Client: Which surface of the target does this binder cover?

Consultant: The target is FabG, the 3-oxoacyl-[acyl-carrier-protein] reductase, from Actinomycetes. The 68-residue minibinder lays its fourth strand beside a strand near the target's N-terminus, and its first helix against a helix toward the C-terminus. Every structure and outcome here is computed, with no binding measurements behind it.

Client: These are the sequences.

Target: MDVLVNNLGVFGPAEALQISDAEWRRYFEVNVLAGVRLTRAYLPGMTDRGWGRIQYIASDSAIAVPAEMIHYGMSKTALLSVARGFAKEAAGSGVTVNSVIAGPTHTGGVRDFVYELVDRDLPWDEAQRAFMREHRPQSLLQRLIEPHEIANMVAYLSSPLASATTGAALRVDGGFVDSIVP

Starting binder: DDDAEITVRRTGDGITVDSDRDIDDDDELEFLLGLLLAEIWPNATVTVRAISDDDDDDASVLLISISN

Computed backbone of the complex, before any changes:
Amino acid sequence: MDVLVNNLGVFGPAEALQISDAEWRRYFEVNVLAGVRLTRAYLPGMTDRGWGRIQYIASDSAIAVPAEMIHYGMSKTALLSVARGFAKEAAGSGVTVNSVIAGPTHTGGVRDFVYELVDRDLPWDEAQRAFMREHRPQSLLQRLIEPHEIANMVAYLSSPLASATTGAALRVDGGFVDSIVP
Amino acid sequence: DDDAEITVRRTGDGITVDSDRDIDDDDELEFLLGLLLAEIWPNATVTVRAISDDDDDDASVLLISISN
């Protein structure tokens, strides 16, 4: 086992003052600790072989915390720290550990959601741009990210080419987060 | 489908893709990663295995092995 990609996460809206302790714990268990357990299981073997790549898929919500999902935001911010911590544990071993901060991405469900909010008669390219302008104005890309654009960063970080990148939080968010660095 | 295994190998000027099942929209990341890594790692066999949470098909762990 050479590469581990943790792409874990439940999400859903909740009023901040109504989120129970149990829901806070559940988001931490599913979104954070599951990846920690797998890293604990696989990292020793990678360090023994002197090579490995570990990634945590976070979200722009780790930095631009959504008011309607603060527990999700907490869990995704935690992944940035987890990745940094495991990069320190792997220091000098040839194993790298990073997080990937993904932005709004074109999935089938998102396409349907866009058409619920904009003119159903628009061609897709026009529909998504109208959606981004109206509902995601912070984005610099002003279109949805395609899945292959996230995959490009993940593939690079998984490859021998990314030998100098570790302990980092790397944005593929279309510029949605309004900062120069995470 | 929660668990998929996609094997990608670069052979000469071509690429072969083997899957333990039909590749669909839920397998797109696994397939794309297999192709991209096979381009980066010449003469290697790339095996991508996805393990999904039974409660949420959008969440997965990718286990990737590189072999010659």

Each step mutates the best design so far. What does L36R + S65M do?

Consultant: Binder L36, in the helix, rests on target A151 and A155, while S65, in the fourth strand, only grazes target M1 and D2. Predicted affinity is about the same, so neither mutation is kept. R36 hydrogen-bonds to target N152 and M65 lies against target M1, perhaps making up for the lost leucine packing.

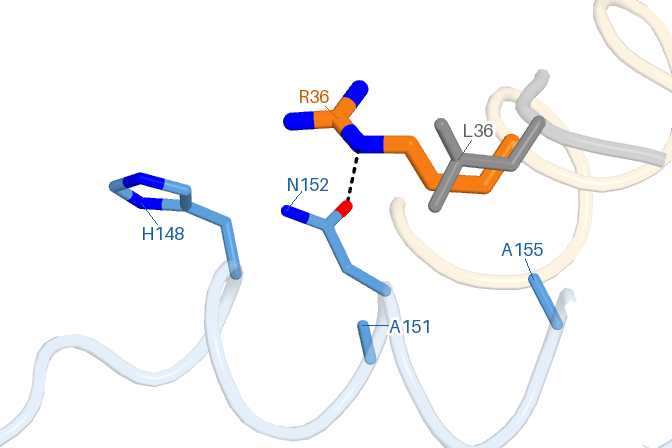
Binder mutation L36R near target A151, N152 and A155, with the old side chain gray, the new one orange and target residues blue. These views use one predicted model apiece and draw its polar contacts as dashes; only those that persist from model to model count as bonds in the text.

Client: What about I40R + I66E?

Consultant: Helix residue I40 covers target A155 and S159. Strand residue I66 touches target D2 and hydrogen-bonds to it through the backbone. Predicted affinity decreases, and the binder has no reliable placement. Arginine may suit the small, uncharged patch poorly, or glutamate may repel D2, but the two cannot be separated.

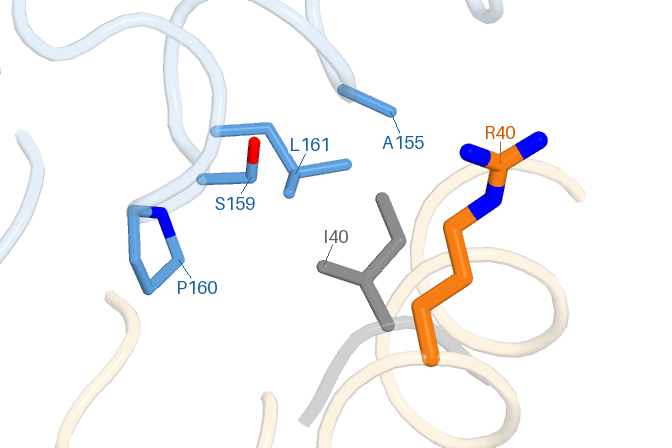
I40R, overlaid on the earlier design's pose, with target A155, S159, P160 and L161.

Client: And L37V, in the same helix?

Consultant: L37 reaches target A155 and S158. The mutation is expected to reduce affinity, and it leaves the binding mode uncertain. Valine is shorter and less comfortable in a helix, so it probably fills this space less well.

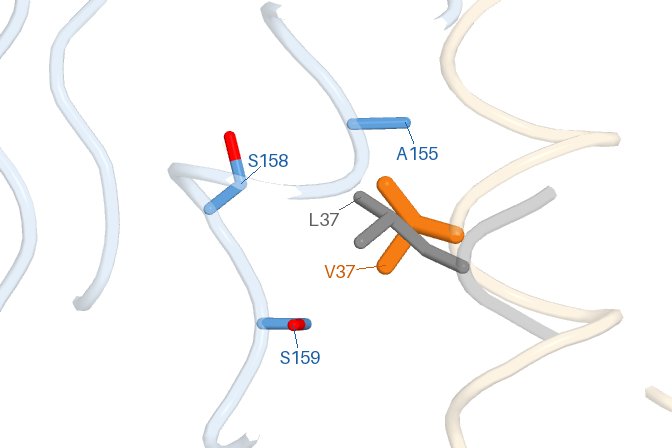
L37V beside target A155, S158 and S159.

Client: How does I64Y fare?

Consultant: I64 pairs its backbone with target D2 and V3, and its side chain sits on V3. With tyrosine, predicted affinity is lower and no dependable complex emerges. The ring may be too bulky where the strands meet.

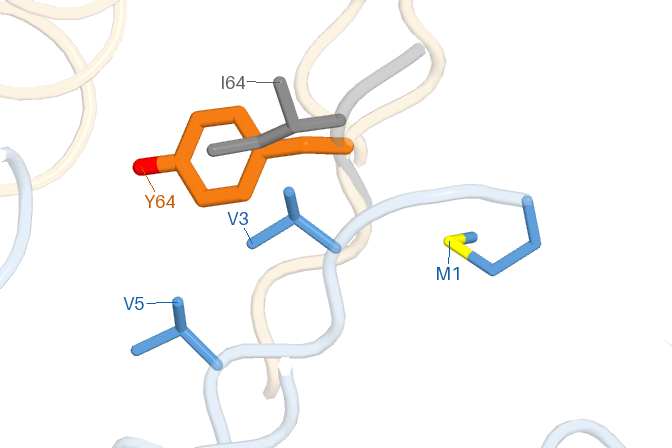
I64Y with target M1, V3 and V5.

Client: Suppose that isoleucine becomes something smaller, with I64N?

Consultant: This replaces the same contact with target V3. Predicted affinity decreases here too, again without a trustworthy pose. Since both replacements fall short, the position seems to want a compact, nonpolar side chain that favors a strand, as isoleucine does.

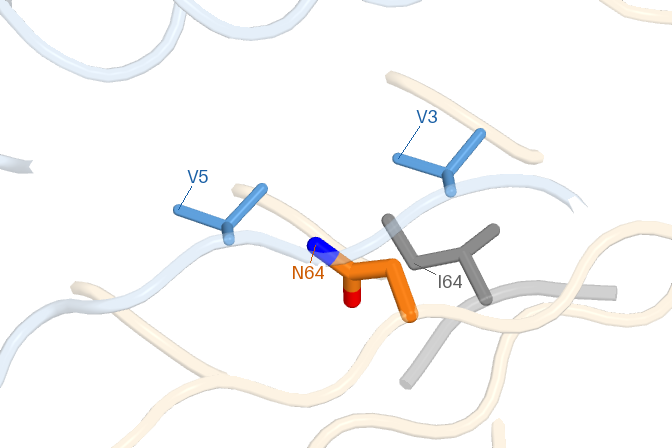
I64N next to target V3 and V5.

Client: What happens with L32A + A59F?

Consultant: L32, in the helix, lies on target P147 and H148, and A59, in the loop before the fourth strand, touches target L8. Predicted affinity is essentially unchanged, and the starting design stays the best so far. A32 retains only H148, F59 spreads over target L8, G9 and V30, and binder L36 picks up target N152. Gains and losses may cancel.

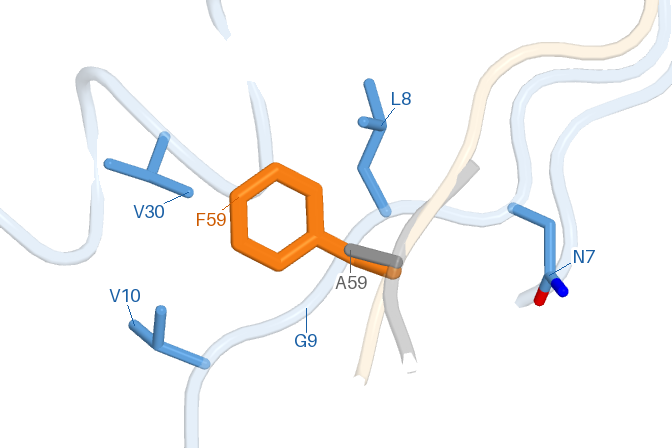
A59F among target N7, L8, G9, V10 and V30.

Client: What does reversing a charge with E28R do?

Consultant: E28 sits in the loop before the helix, against target P147. Predicted affinity increases, and E28R is carried forward. R28 has no persistent target contact, although binder L29 now meets target N7. The contacts hardly explain the gain. Possibly a positive charge settles this very acidic stretch of the binder.

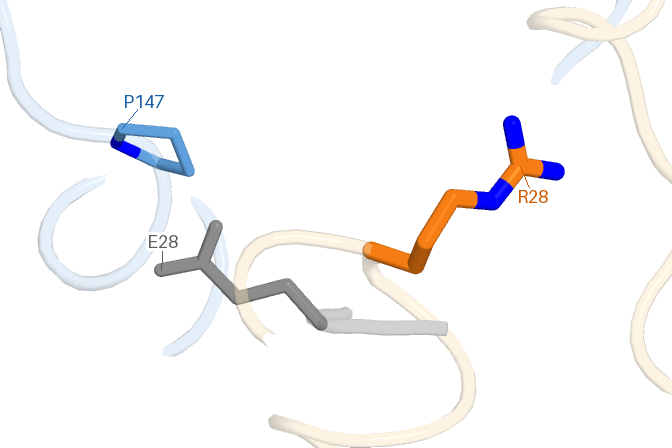
E28R near target P147.

Client: How about D56S + S60L?

Consultant: Loop residue D56 only brushes target G9 and V10, while S60 pairs its backbone with target N7. Predicted affinity is much lower, with no well-defined complex, so the pair is dropped. The loop's approach to the target strand may be disturbed, but neither mutation can be singled out.

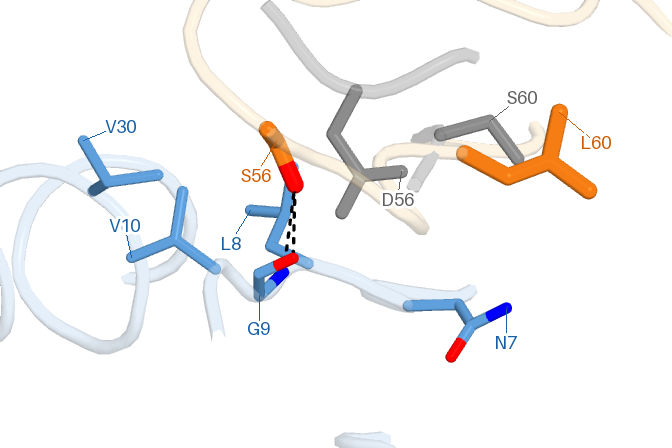
D56S + S60L with target N7, L8, G9, V10 and V30.

Client: And L33W?

Consultant: L33 lies on V154 and A155 of the target helix. Tryptophan there is expected to reduce affinity sharply, and the binder's position becomes unclear. The likely reason is crowding, since two closely fitted helices leave little room for a double ring.

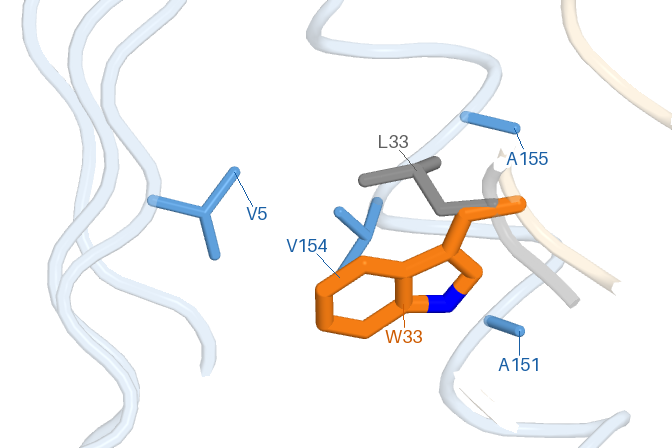
L33W facing target V5, A151, V154 and A155.

Client: What is the effect of L32N + D58A?

Consultant: In the best design so far, L32 contacts target P147, H148 and A151, and loop residue D58 is at the fringe of target N7. Predicted affinity decreases, and no pose is convincing. Alanine was tolerated at 32 alongside A59F, so lost bulk may not be the whole story. Asparagine's polarity and weak helix preference could matter, as could losing the aspartate.

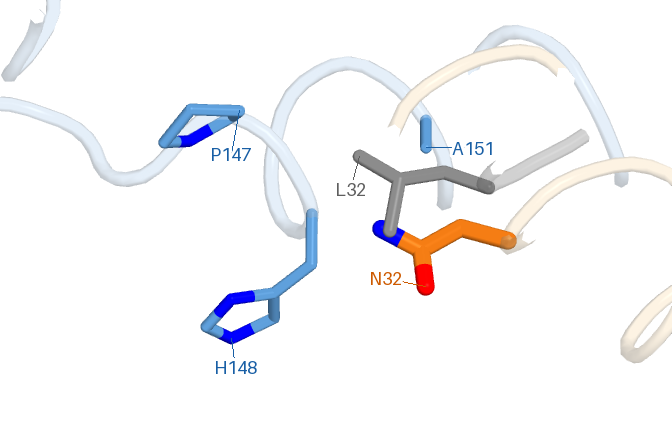
L32N beside target P147, H148 and A151.

Client: What about exchanging aromatics with W41Y?

Consultant: W41, just past the helix, touches target W51, S159 and P160. Predicted affinity is higher, so W41Y joins E28R. Tyrosine gives up W51, stays on S159 and P160, and hydrogen-bonds to the backbone of target S158. It probably suits this spot by offering both a ring for the proline and a hydroxyl for the backbone.

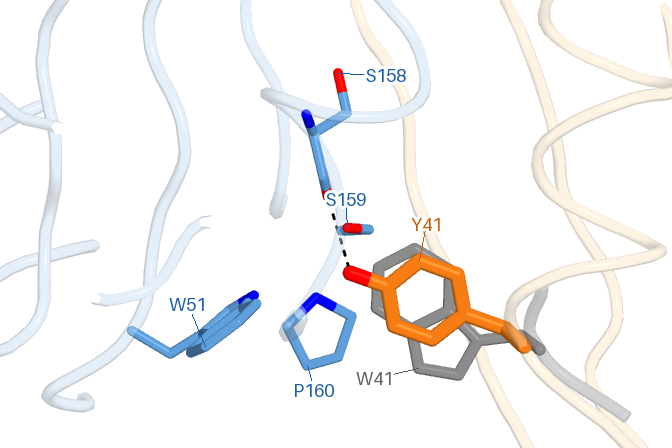
W41Y with target W51, S158, S159 and P160.

Client: How does S52Y + A59S turn out?

Consultant: S52, in the binder's third strand, has no lasting target contact, and A59 rests on target L8. The pair is expected to enhance affinity, and both are kept. S59 hydrogen-bonds to the backbone of target G9, while Y52 still makes no steady contact. That bond is a plausible cause, though the tyrosine could contribute within the binder's fold.

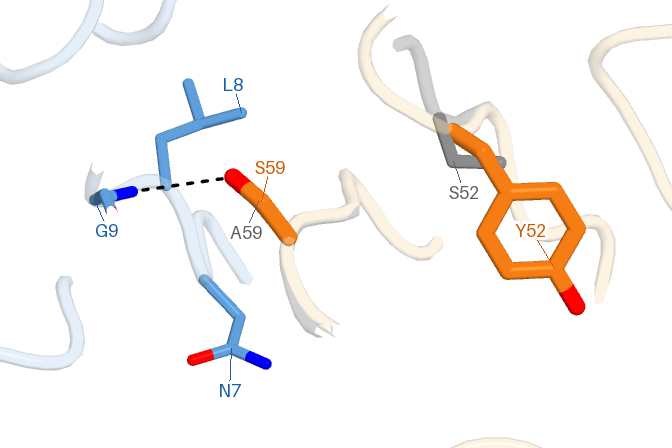
S52Y + A59S, shown with target N7, L8 and G9.

Client: What do two phenylalanines do, in L29F + L63F?

Consultant: Helix residue L29 touches target N7 and A151, and strand residue L63 touches target M1 and Y42. Predicted affinity is lower, and both leucines stay. F29 reaches target I150, A151 and V154, F63 adds target L4 and L38, and binder D58 meets target T107. However, binder D27, L32 and L37 lose target P147, A151 and S158, respectively. The rings may gain local contacts by displacing the helix.

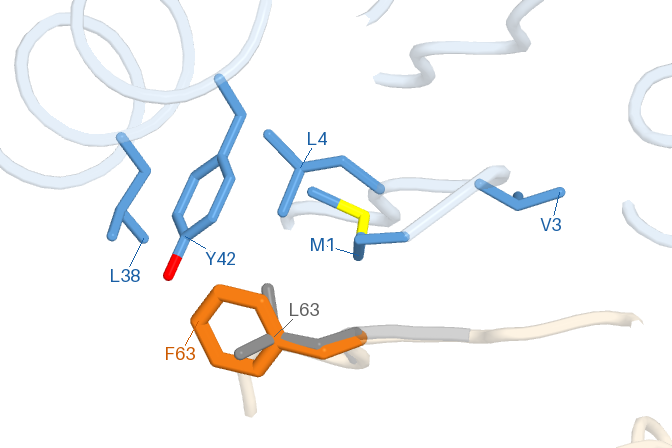
L63F among target M1, V3, L4, L38 and Y42.

Client: And V8A + S65D?

Consultant: Binder V8, in the first strand, makes no regular target contact, and S65 only skims target M1 and D2. Predicted affinity increases, and both mutations enter the best design so far. A8 still has no steady contact, and binder L37 loses target S158. D65 hydrogen-bonds to the backbone of target M1, though it brings a like charge close to target D2. The bond may outweigh that repulsion, but an indirect effect of V8A remains possible.

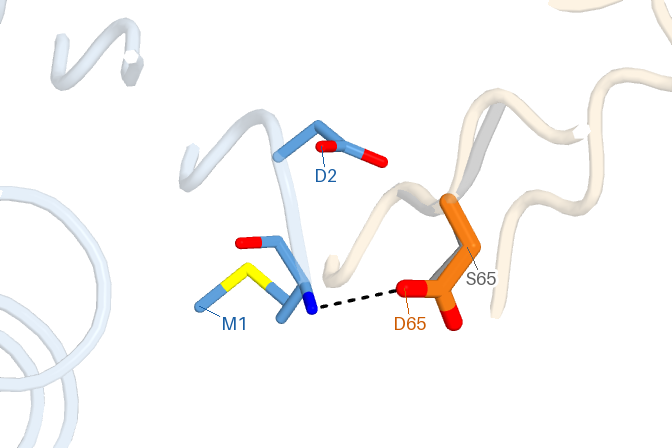
S65D next to target M1 and D2.

Client: What if L29F has a different partner, as in L29F + S60Y?

Consultant: L29 again starts on target N7 and A151, with S60 paired to the N7 backbone. Predicted affinity barely moves, so neither is adopted. F29 reaches target I150, A151 and V154 as before, and binder L32 loses A151. Y60 lies on target N7 and forms backbone bonds with both N7 and L8. Bulk at 60 can evidently be accommodated. L63F also looks more suspect in the earlier pair, though no variant isolates it.

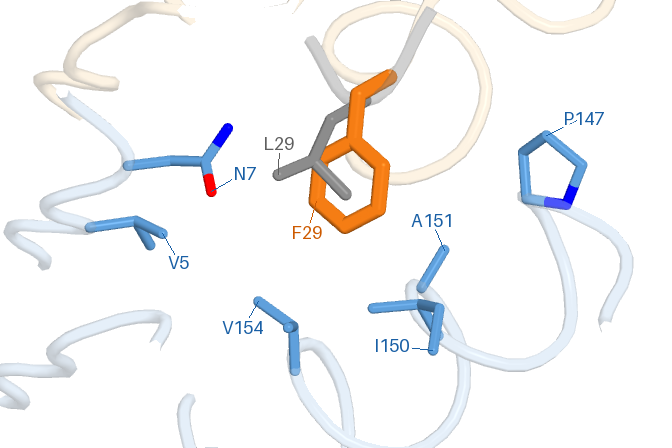
L29F with target V5, N7, P147, I150, A151 and V154.

Client: What comes of S59A + S60V?

Consultant: S59 bonds to the backbone of target G9, and S60 to that of N7. Predicted affinity stays about level, and the serines remain. A59 makes a backbone hydrogen bond to N7, while V60 keeps the strand pairing and touches target L8. Binder L37 regains target S158, but L29 loses N7 and V61 loses L8. The contacts seem to redistribute, which suggests the G9 bond is replaceable.

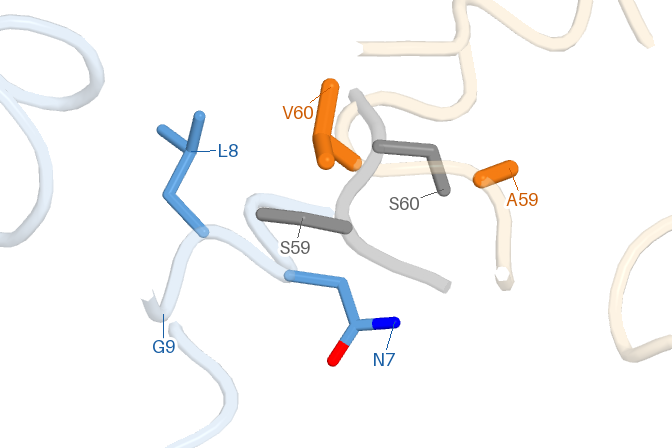
S59A + S60V near target N7, L8 and G9.

Client: What does I66H do?

Consultant: I66 rests on target D2 and bonds to it through the backbone. Predicted affinity decreases greatly. H66 preserves both contacts and binder L37 regains target S158, but I40 loses target A155 and Y41 loses its bond to S158. Isoleucine may help support the end of the binder helix in a way that a polar residue cannot, which would also fit the result with I40R + I66E.

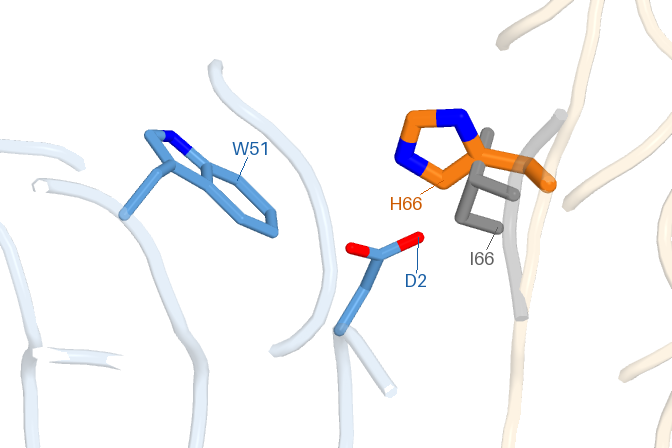
I66H with target D2 and W51.

Client: Which design is best overall?

Consultant: The one carrying V8A + E28R + W41Y + S52Y + A59S + S65D. Its predicted affinity is much higher than the starting design's, and its interface is modelled with confidence.

Final binder: DDDAEITARRTGDGITVDSDRDIDDDDRLEFLLGLLLAEIYPNATVTVRAIYDDDDDDSSVLLIDISN

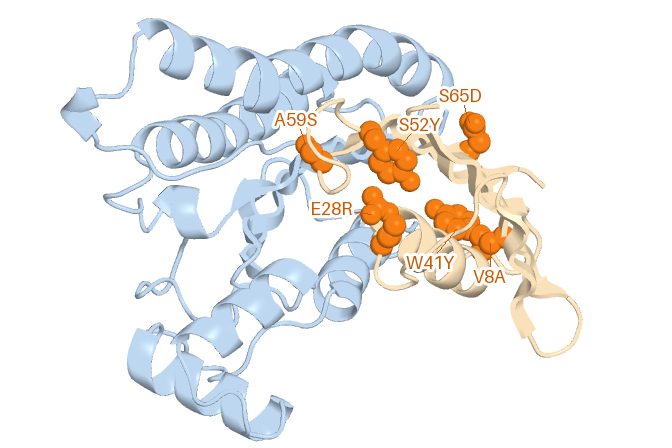
The whole final complex, with the target pale blue, the binder pale orange and side chains that differ from the start as orange spheres.

Client: So what does this target want from a binder?

Consultant: The predictions favor a paired strand beside a snug, nonpolar helix. Binder S60, L62 and I64 bond backbone to backbone with target N7, V5, V3 and D2, while V61 and L63 cover target L8, L38, M1 and Y42. Isoleucine is preferred at 64 and 66. In the helix, L29, L32, L33, L36, L37 and I40 cover the target from P147 to S159, with the clearest case for leucine at 33 and 37.

At the edges, the predictions favor side chains that hydrogen-bond to the target backbone: tyrosine at 41 and, less certainly, serine at 59 and aspartate at 65. Arginine is preferred to glutamate at 28, despite making no steady contact. Positions 36, 59 and 60 tolerate some variety, at least in certain pairs.

The predictions argue against tryptophan at 33, valine at 37, tyrosine or asparagine at 64, and histidine at 66. The pairs I40R + I66E, D56S + S60L, L32N + D58A and L29F + L63F are also best avoided. Extra contacts from a larger side chain are not expected to improve affinity if they unseat the rest of the interface.